# Shaping a nanobody against ribosomal protein uL29

The target is archaeal uL29, a protein of the large ribosomal subunit. Its site is mostly helical, with leucines set among charged side chains.

Target sequence: MPNLKAKLLKEQEPDKLRETLFDLRAELSKLRSTAARGLNKKDTGKIRKVRRDIARVLTTMTERGVGE

Starting nanobody: QVQLVESGGGLVQAGGSLRLACIASGRTFDIYAMAWFRQAPGKEREFVAAIRWITGTTYYGESVKGRFTISRDNAKNTVYLQMNRLKPEDTAVYFCAAADFPGLSYSVEKAYDFWGQGTQVTVSS

Folding the sequences together gives this model.
Amino acid sequence: MPNLKAKLLKEQEPDKLRETLFDLRAELSKLRSTAARGLNKKDTGKIRKVRRDIARVLTTMTERGVGE
Amino acid sequence: QVQLVESGGGLVQAGGSLRLACIASGRTFDIYAMAWFRQAPGKEREFVAAIRWITGTTYYGESVKGRFTISRDNAKNTVYLQMNRLKPEDTAVYFCAAADFPGLSYSVEKAYDFWGQGTQVTVSS
Repeated sequence: MPNLKAKLLKEQEPDKLRETLFDLRAELSKLRSTAARGLNKKDTGKIRKVRRDIARVLTTMTERGVGE
Repeated sequence: QVQLVESGGGLVQAGGSLRLACIASGRTFDIYAMAWFRQAPGKEREFVAAIRWITGTTYYGESVKGRFTISRDNAKNTVYLQMNRLKPEDTAVYFCAAADFPGLSYSVEKAYDFWGQGTQVTVSS
């Protein structure tokens, strides 16, 4: 059964998809900055999740022909 | 999964203040946002406030803007709702919610997969 939230993402306006991508990349940058200083190794799982979610958004944008 | 427990509800006179807390446990590193919703008897559940977990960006329902403040303590996996200048119309069960999926409007119930049991707030006139 398809994930209901993945379906909702596919129906978002192009500008909302771009905003989501921008926000996720900002979150990833913040997490990476903290990790690079060795301050919080617990963020490895969150970094992995955020990277996977970025990929999901990018795939959705490609499927719909939405450019960055 | 994520479990949410609310606290801080009670009876207060109009014009008074209350502070609600919601503690998250379980897979809390999956959380992108947390929110408060409320439901008065006989009414649909209404968005109150939300906060983005990493950035701290906040969102408020129009009926509470300027009176309520949502905040977070990521070290304690806790979100708070400071409610000031309470009115009888604020009487409701207040629910904490958490979202682990990006790209949805955080003011919409469908963005949130995890919900607490609710805490009653009653404002007497």

Structures and binding outcomes here are computational estimates, and none has been measured. Numbering is sequential along each chain, not by an antibody scheme. Every trial mutates the nanobody and is compared with the reference, the best design so far.

## CDR2 and the other binding loops

What happens with tryptophan in place of Thr55 in CDR2 and glutamine in place of Leu104 in CDR3? The pair is predicted to be damaging. No reliable pose emerges, so new contacts cannot be read. Leu104 lay against target Lys5 and Leu8, which may suit a polar amide poorly.

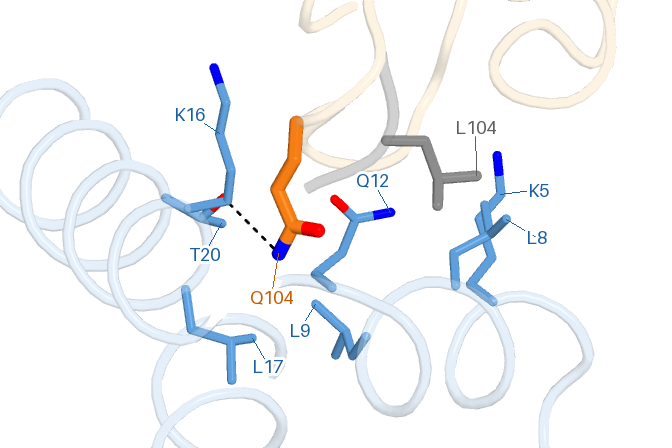
Glutamine replacing Leu104 near target Lys5 and Leu8, with the old side chain gray, the new one orange and target residues blue. Each close-up shows one of several predicted models, with close polar atoms joined by dashes; only those that persist from model to model count as bonds in the text.

How about tyrosine in place of Phe29 in CDR1 and alanine in place of Leu104? These are predicted to be tolerated, with no real change, and the reference stays. Tyr29 keeps the packing on target Gly45 and Lys46 and adds a backbone hydrogen bond to Lys46. Ala104 trades target Lys5 and Leu8 for Glu19.

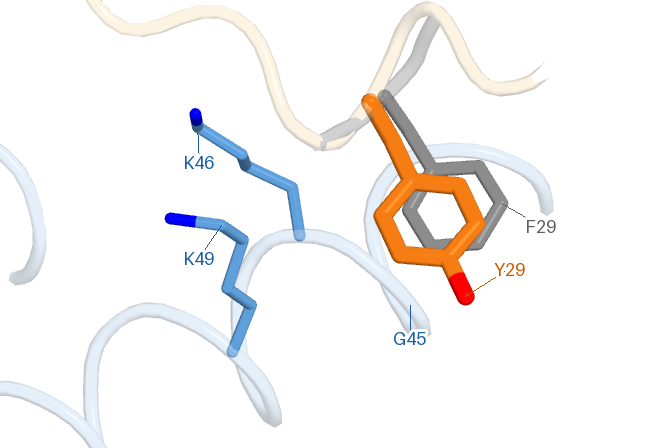
Tyrosine replacing Phe29 beside target Gly45, Lys46 and Lys49.

Within CDR2, what do leucine in place of Ile54 and arginine in place of Tyr59 do? This design outperforms in silico and becomes the reference. Leu54 keeps target Glu27 but leaves Lys30, while position 59 makes no lasting contact either way. The benefit may be indirect, since the nanobody's Phe101 and Leu104 gain packing on target Ala6 and Leu9, respectively.

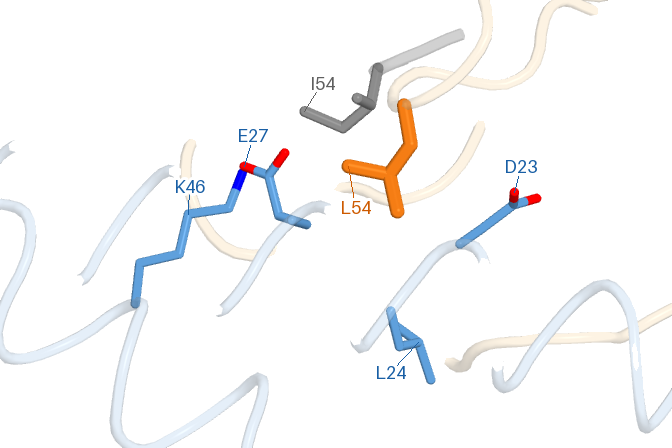
Leucine replacing Ile54 near target Glu27, with the old binder overlaid on the new pose.

What follows from lysine in place of Arg52 and isoleucine in place of Gly103? The combination is predicted to be severely damaging, and yields no dependable pose. Lysine retains the positive charge that sat near target Lys16. Gly103 only grazed target Leu9, Gln12, Lys16 and Thr20, so a branched side chain may crowd that space.

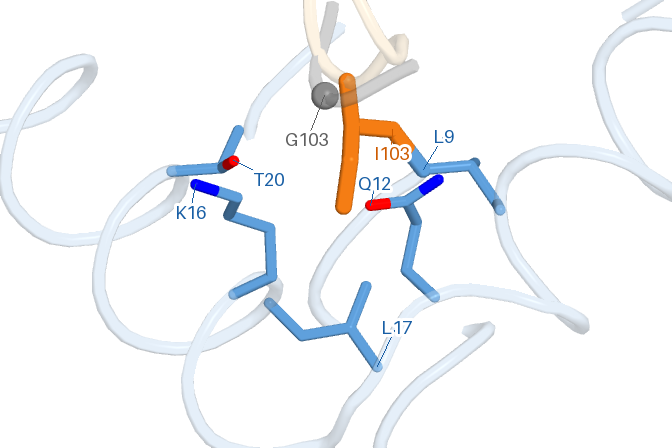
Isoleucine replacing Gly103 among target Leu9, Gln12, Lys16 and Thr20.

And valine in place of Thr55, with aspartate in place of Ser105? The pair is predicted to be advantageous and is carried forward. Valine swaps threonine's hydroxyl for a methyl and packs against target Asp23, previously just brushed. Asp105, like the serine, hardly reaches target Gln12. The closer packing may help, though neither mutation is tested alone.

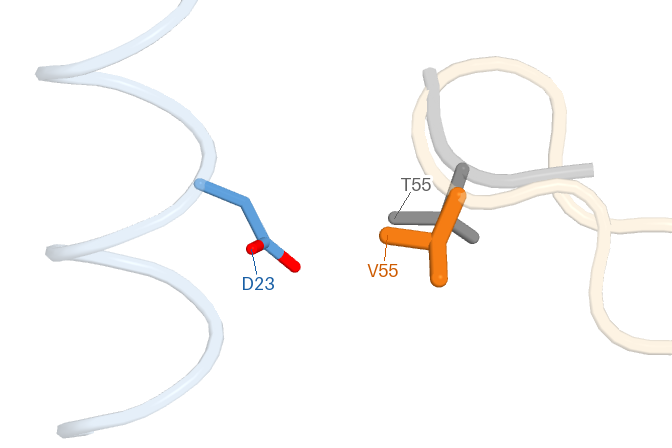
Valine replacing Thr55 beside target Asp23.

## The CDR3 tip and its surroundings

How does the nanobody fare with isoleucine in place of Val55 and alanine in place of Leu104? It underperforms badly in silico. The pose shifts, and Ile55 moves from target Asp23 to Ala26 and Glu27. Ala104 abandons target Lys5, Leu8 and Leu9 for Lys16, Glu19 and Thr20, apparently a poor exchange for hydrophobic packing.

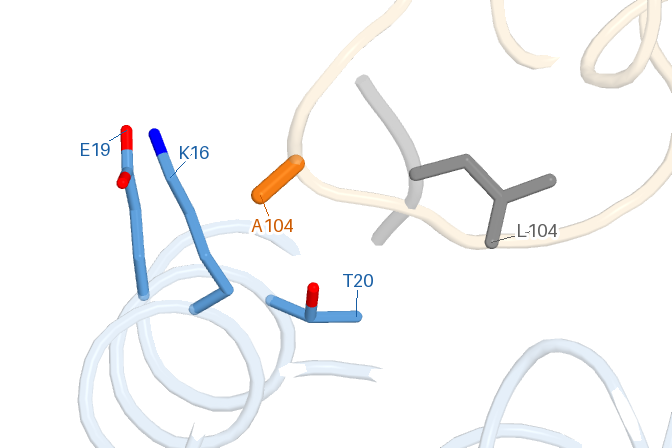
Alanine replacing Leu104 near target Lys16, Glu19 and Thr20, with the old binder overlaid on the new pose.

What about leucine in place of Phe29 and lysine in place of Thr57? Together they outperform in silico, giving a new reference. Position 29 moves its packing from target Lys46 to Lys42. Thr57 had no steady partner, whereas the longer, positive Lys57 forms a salt bridge with target Glu19, a plausible source of the gain.

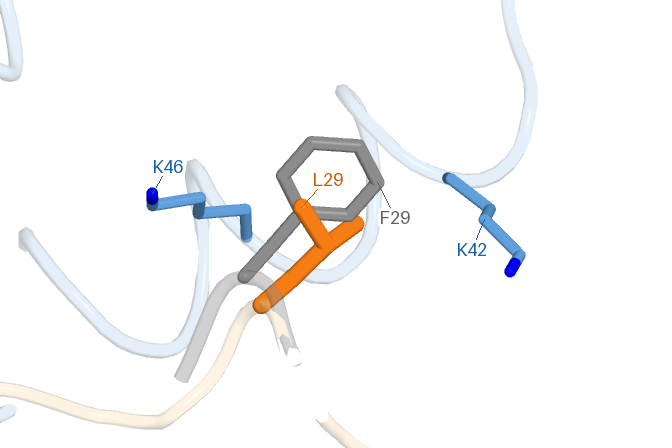
Leucine replacing Phe29 near target Lys42 and Lys46.

On this reference, what comes of isoleucine in place of Val55 and alanine in place of Leu104? The pair is again predicted to be damaging, though less so. Ile55 keeps target Asp23 and adds Ala26 and Glu27, but the pose shifts and Ala104 leaves target Lys5, Leu8 and Leu9. The nanobody's Arg52 also loses a salt bridge to target Glu19.

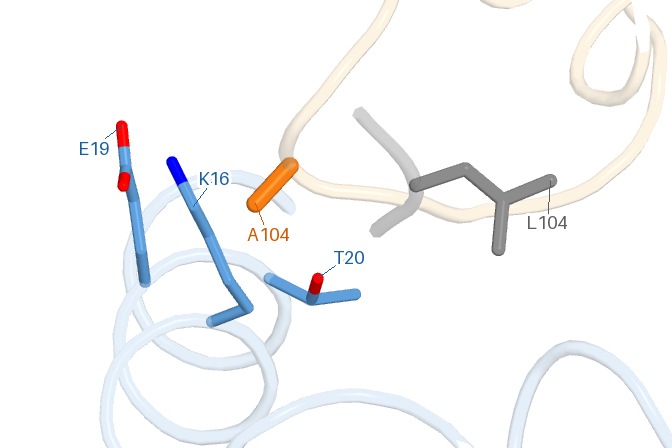
Alanine replacing Leu104 near target Lys16, Glu19 and Thr20, with the old binder superimposed on the new pose.

What if leucine in place of Gly103 accompanies alanine in place of Leu104? The design underperforms in silico. Leu103 picks up target Leu8 and Gln12 as Ala104 turns toward Lys16 and Glu19. The nanobody's Arg52 and Lys57 both lose their bridges to target Glu19, and moving the leucine one position does not seem to compensate.

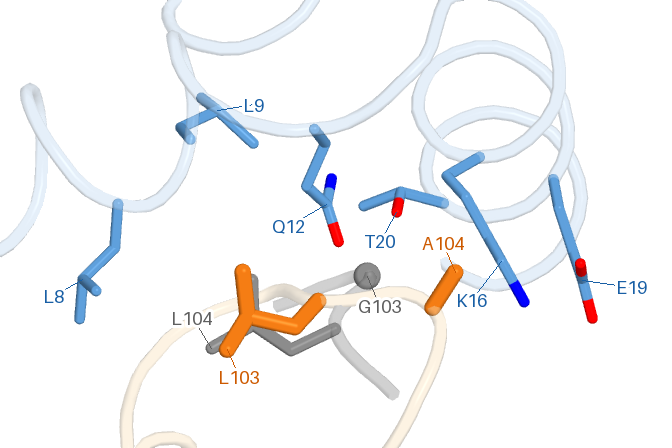
Leucine replacing Gly103 and alanine replacing Leu104 near target Leu8, Gln12 and Lys16, with the old binder overlaid on the new pose.

Where does alanine in place of Leu104 lead alongside leucine in place of Val108? Heavy damage is predicted. Position 108 has no stable contact before or after, while Ala104 merely skims target Lys16. The pose shifts and the nanobody's Phe101 loses target Arg56, suggesting that the rest of CDR3 is disturbed too.

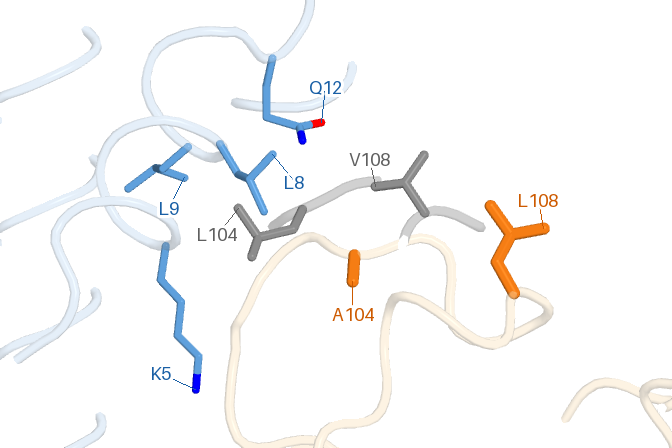
Alanine replacing Leu104 and leucine replacing Val108, with target Lys5, Leu8 and Leu9.

What is the effect of leucine in place of Gly103 and serine in place of Lys110? This variant underperforms by a wide margin in silico. Leu103 reaches target Leu8, but Ser110 lacks the backbone hydrogen bond to target Lys5, and the nanobody's Leu104 loses Lys5 too. The new packing seems not to cover those losses.

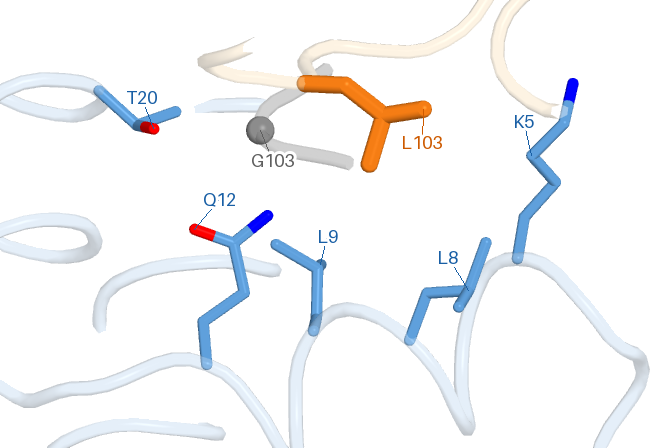
Leucine replacing Gly103 near target Lys5 and Leu8.

## CDR1, CDR3 and the target's lysines

How do tyrosine in place of Asp30 and valine in place of Leu104 compare with the reference? They are predicted to be damaging. Tyr30 spreads from target Lys49 onto Gly45 and Lys46, but gives up a negative charge beside those lysines. The shorter Val104 holds only target Leu8, losing Lys5, Leu9 and a backbone hydrogen bond to Lys16.

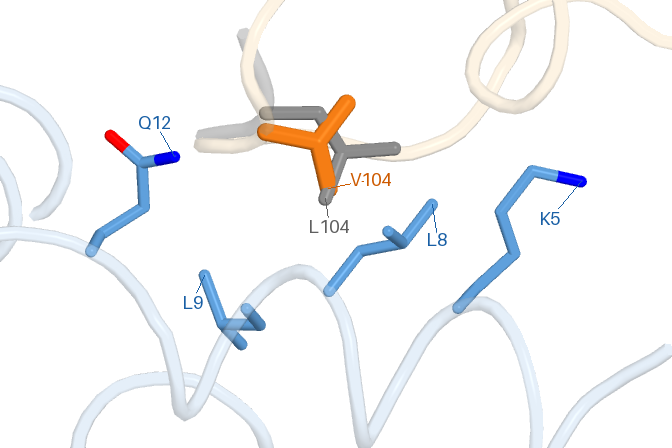
Valine replacing Leu104 beside target Lys5, Leu8 and Leu9.

What about asparagine in place of Asp30 and serine in place of Asp113? The result underperforms in silico. Asn30 keeps target Lys49 and adds Lys46, but Ser113 cannot maintain the salt bridge to target Lys5. Both mutations remove negative charge facing lysines, which probably explains the decline.

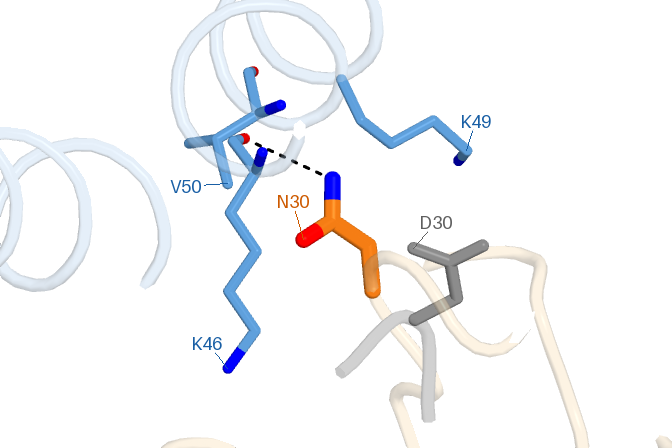
Asparagine replacing Asp30 near target Lys46 and Lys49.

What happens with phenylalanine back in place of Leu29, plus glutamate in place of Ala111? They are predicted to be strongly damaging. Phe29 keeps target Lys42 and adds a backbone hydrogen bond to Lys46, while Glu111, like the alanine, scarcely meets target Lys5. The nanobody's Leu104 loses Lys5, but the contacts hardly explain so large a drop.

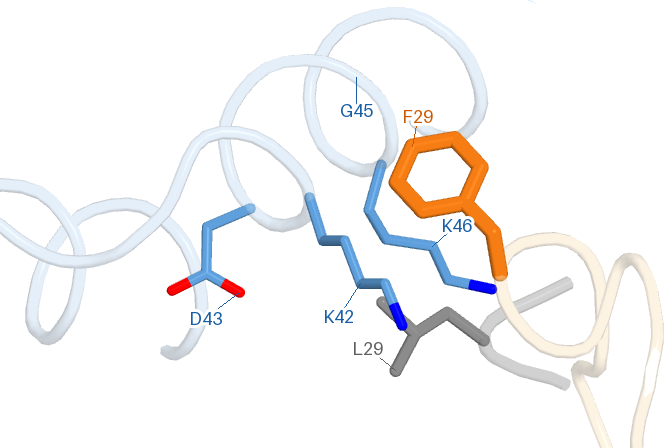
Phenylalanine replacing Leu29 near target Lys42 and Lys46.

And phenylalanine in place of Leu104, with glutamate in place of Asp113? This pair falls far below the reference in silico. Phe104 retains only target Leu8, and Glu113 loses the bridge to target Lys5, although the nanobody's Asp100 forms one. Both bridges to target Glu19 also vanish. Shape and reach seem to matter even when hydrophobicity and charge are preserved.

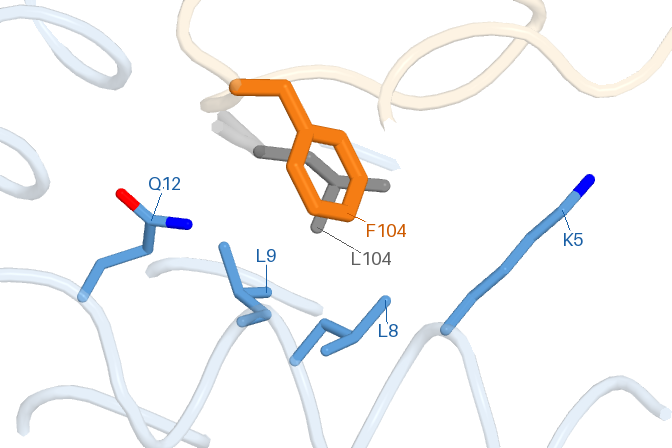
Phenylalanine replacing Leu104 beside target Lys5, Leu8 and Leu9.

What do serine in place of Gly103 and serine in place of Asp105 bring? The predicted damage is large. Ser103 makes no lasting contact, and Ser105 brushes target Gln12 but no longer Lys16. The pose shifts and the nanobody's Leu104 loses target Lys5, perhaps because the loop needs glycine's flexibility or aspartate's charge.

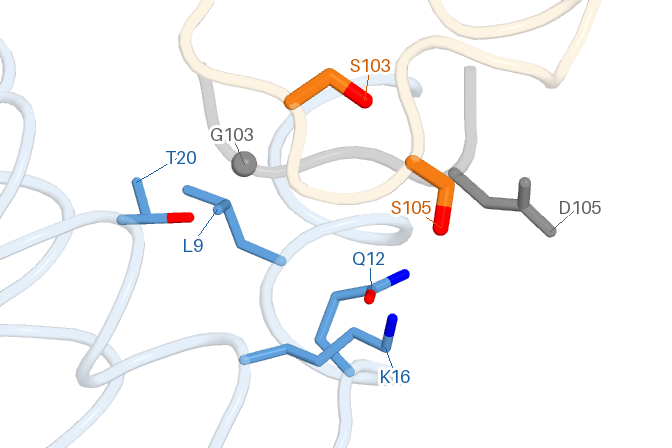
Serines replacing Gly103 and Asp105 near target Gln12 and Lys16.

## The middle of the interface

What results from aspartate in place of Tyr32 and valine in place of Asp100? The design underperforms sharply in silico, with no credible pose. Tyr32 packed on target Leu24 and Asp53 and hydrogen-bonded to Asp53, which an aspartate might repel. Valine also removes an acid that made a backbone hydrogen bond with target Lys49.

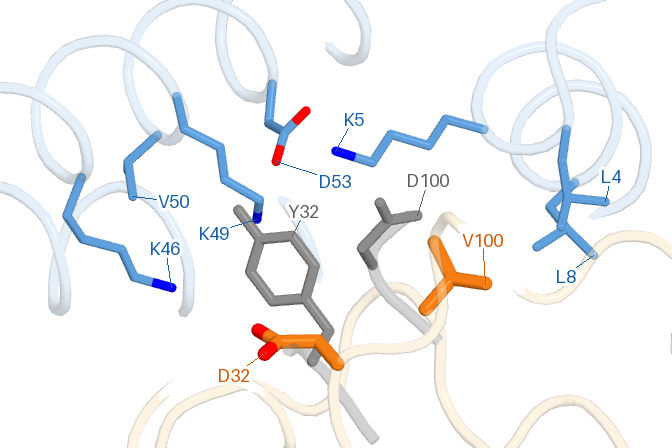
Aspartate replacing Tyr32 and valine replacing Asp100 near target Lys49 and Asp53.

How about histidine in place of Pro102 and tryptophan in place of Lys110? These are predicted to be very damaging, and the pose is too uncertain to interpret. Pro102 rested on target Leu24 and Asp53, and Lys110 made a backbone hydrogen bond with target Lys5. Losing proline's rigidity or adding bulky rings could upset CDR3.

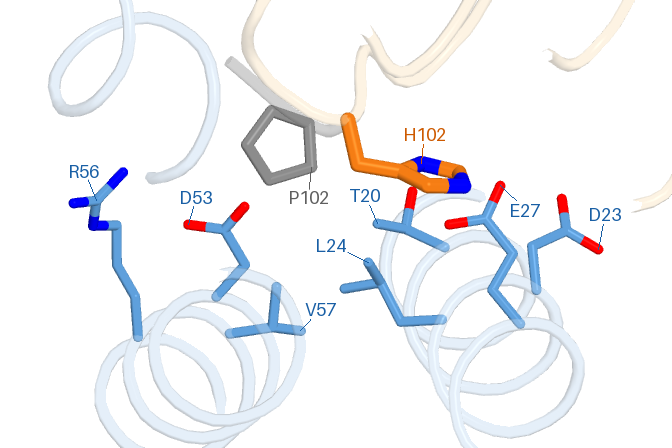
Histidine replacing Pro102 near target Leu24 and Asp53.

What of methionine in place of Phe101 and isoleucine in place of Leu104? In silico, the pair underperforms greatly. Met101 keeps target Lys5, Leu9 and Arg56, though a flexible chain may fit them less snugly than a ring. Ile104 holds target Leu8 and Leu9 but loses Lys5 and the backbone hydrogen bond to Lys16.

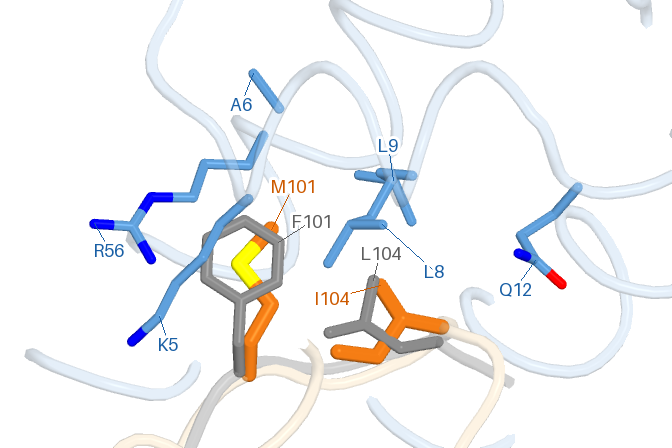
Methionine replacing Phe101 and isoleucine replacing Leu104 near target Lys5, Leu8, Leu9 and Arg56.

## The interface as a whole

The best design carries Leu29, Leu54, Val55, Lys57, Arg59 and Asp105. It far outperforms the starting nanobody in silico, with moderate confidence in its modelled interface.

Final nanobody: QVQLVESGGGLVQAGGSLRLACIASGRTLDIYAMAWFRQAPGKEREFVAAIRWLVGKTRYGESVKGRFTISRDNAKNTVYLQMNRLKPEDTAVYFCAAADFPGLDYSVEKAYDFWGQGTQVTVSS

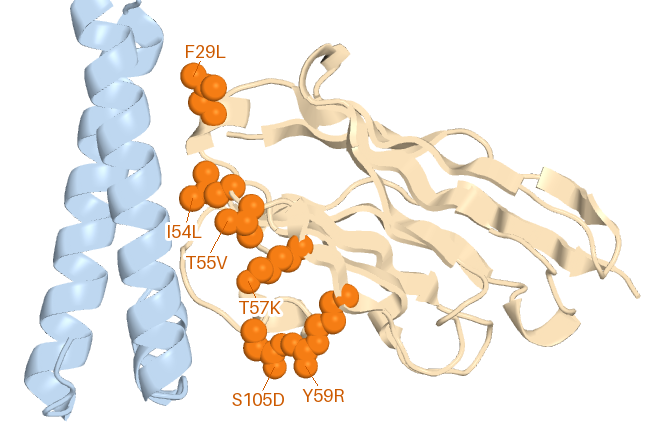
The final complex, with the target pale blue, the binder pale orange and side chains that differ from the start as orange spheres.

Because mutations came in pairs, single-position preferences are inferences. The predictions favor a hydrophobic CDR3, with Phe101 and Leu104 covering target Lys5, Leu8 and Leu9, and Pro102 joining CDR1's Tyr32 on target Leu24 and Asp53. Around these, they favor complementary charges: Arg52 and Lys57 toward target Glu19, Asp113 toward target Lys5, and Asp30 and Asp100 near target Lys49. At the edges they lean toward aliphatic side chains, with Leu29, Leu54 and Val55 on target Lys42, Glu27 and Asp23, respectively.

They argue against giving Gly103 a side chain, enlarging Val55, replacing Lys110 or removing acids that face the target's lysines. They also discourage replacing Leu104, even with another hydrophobic residue: alanine is tolerated there only on the starting design, alongside Tyr29.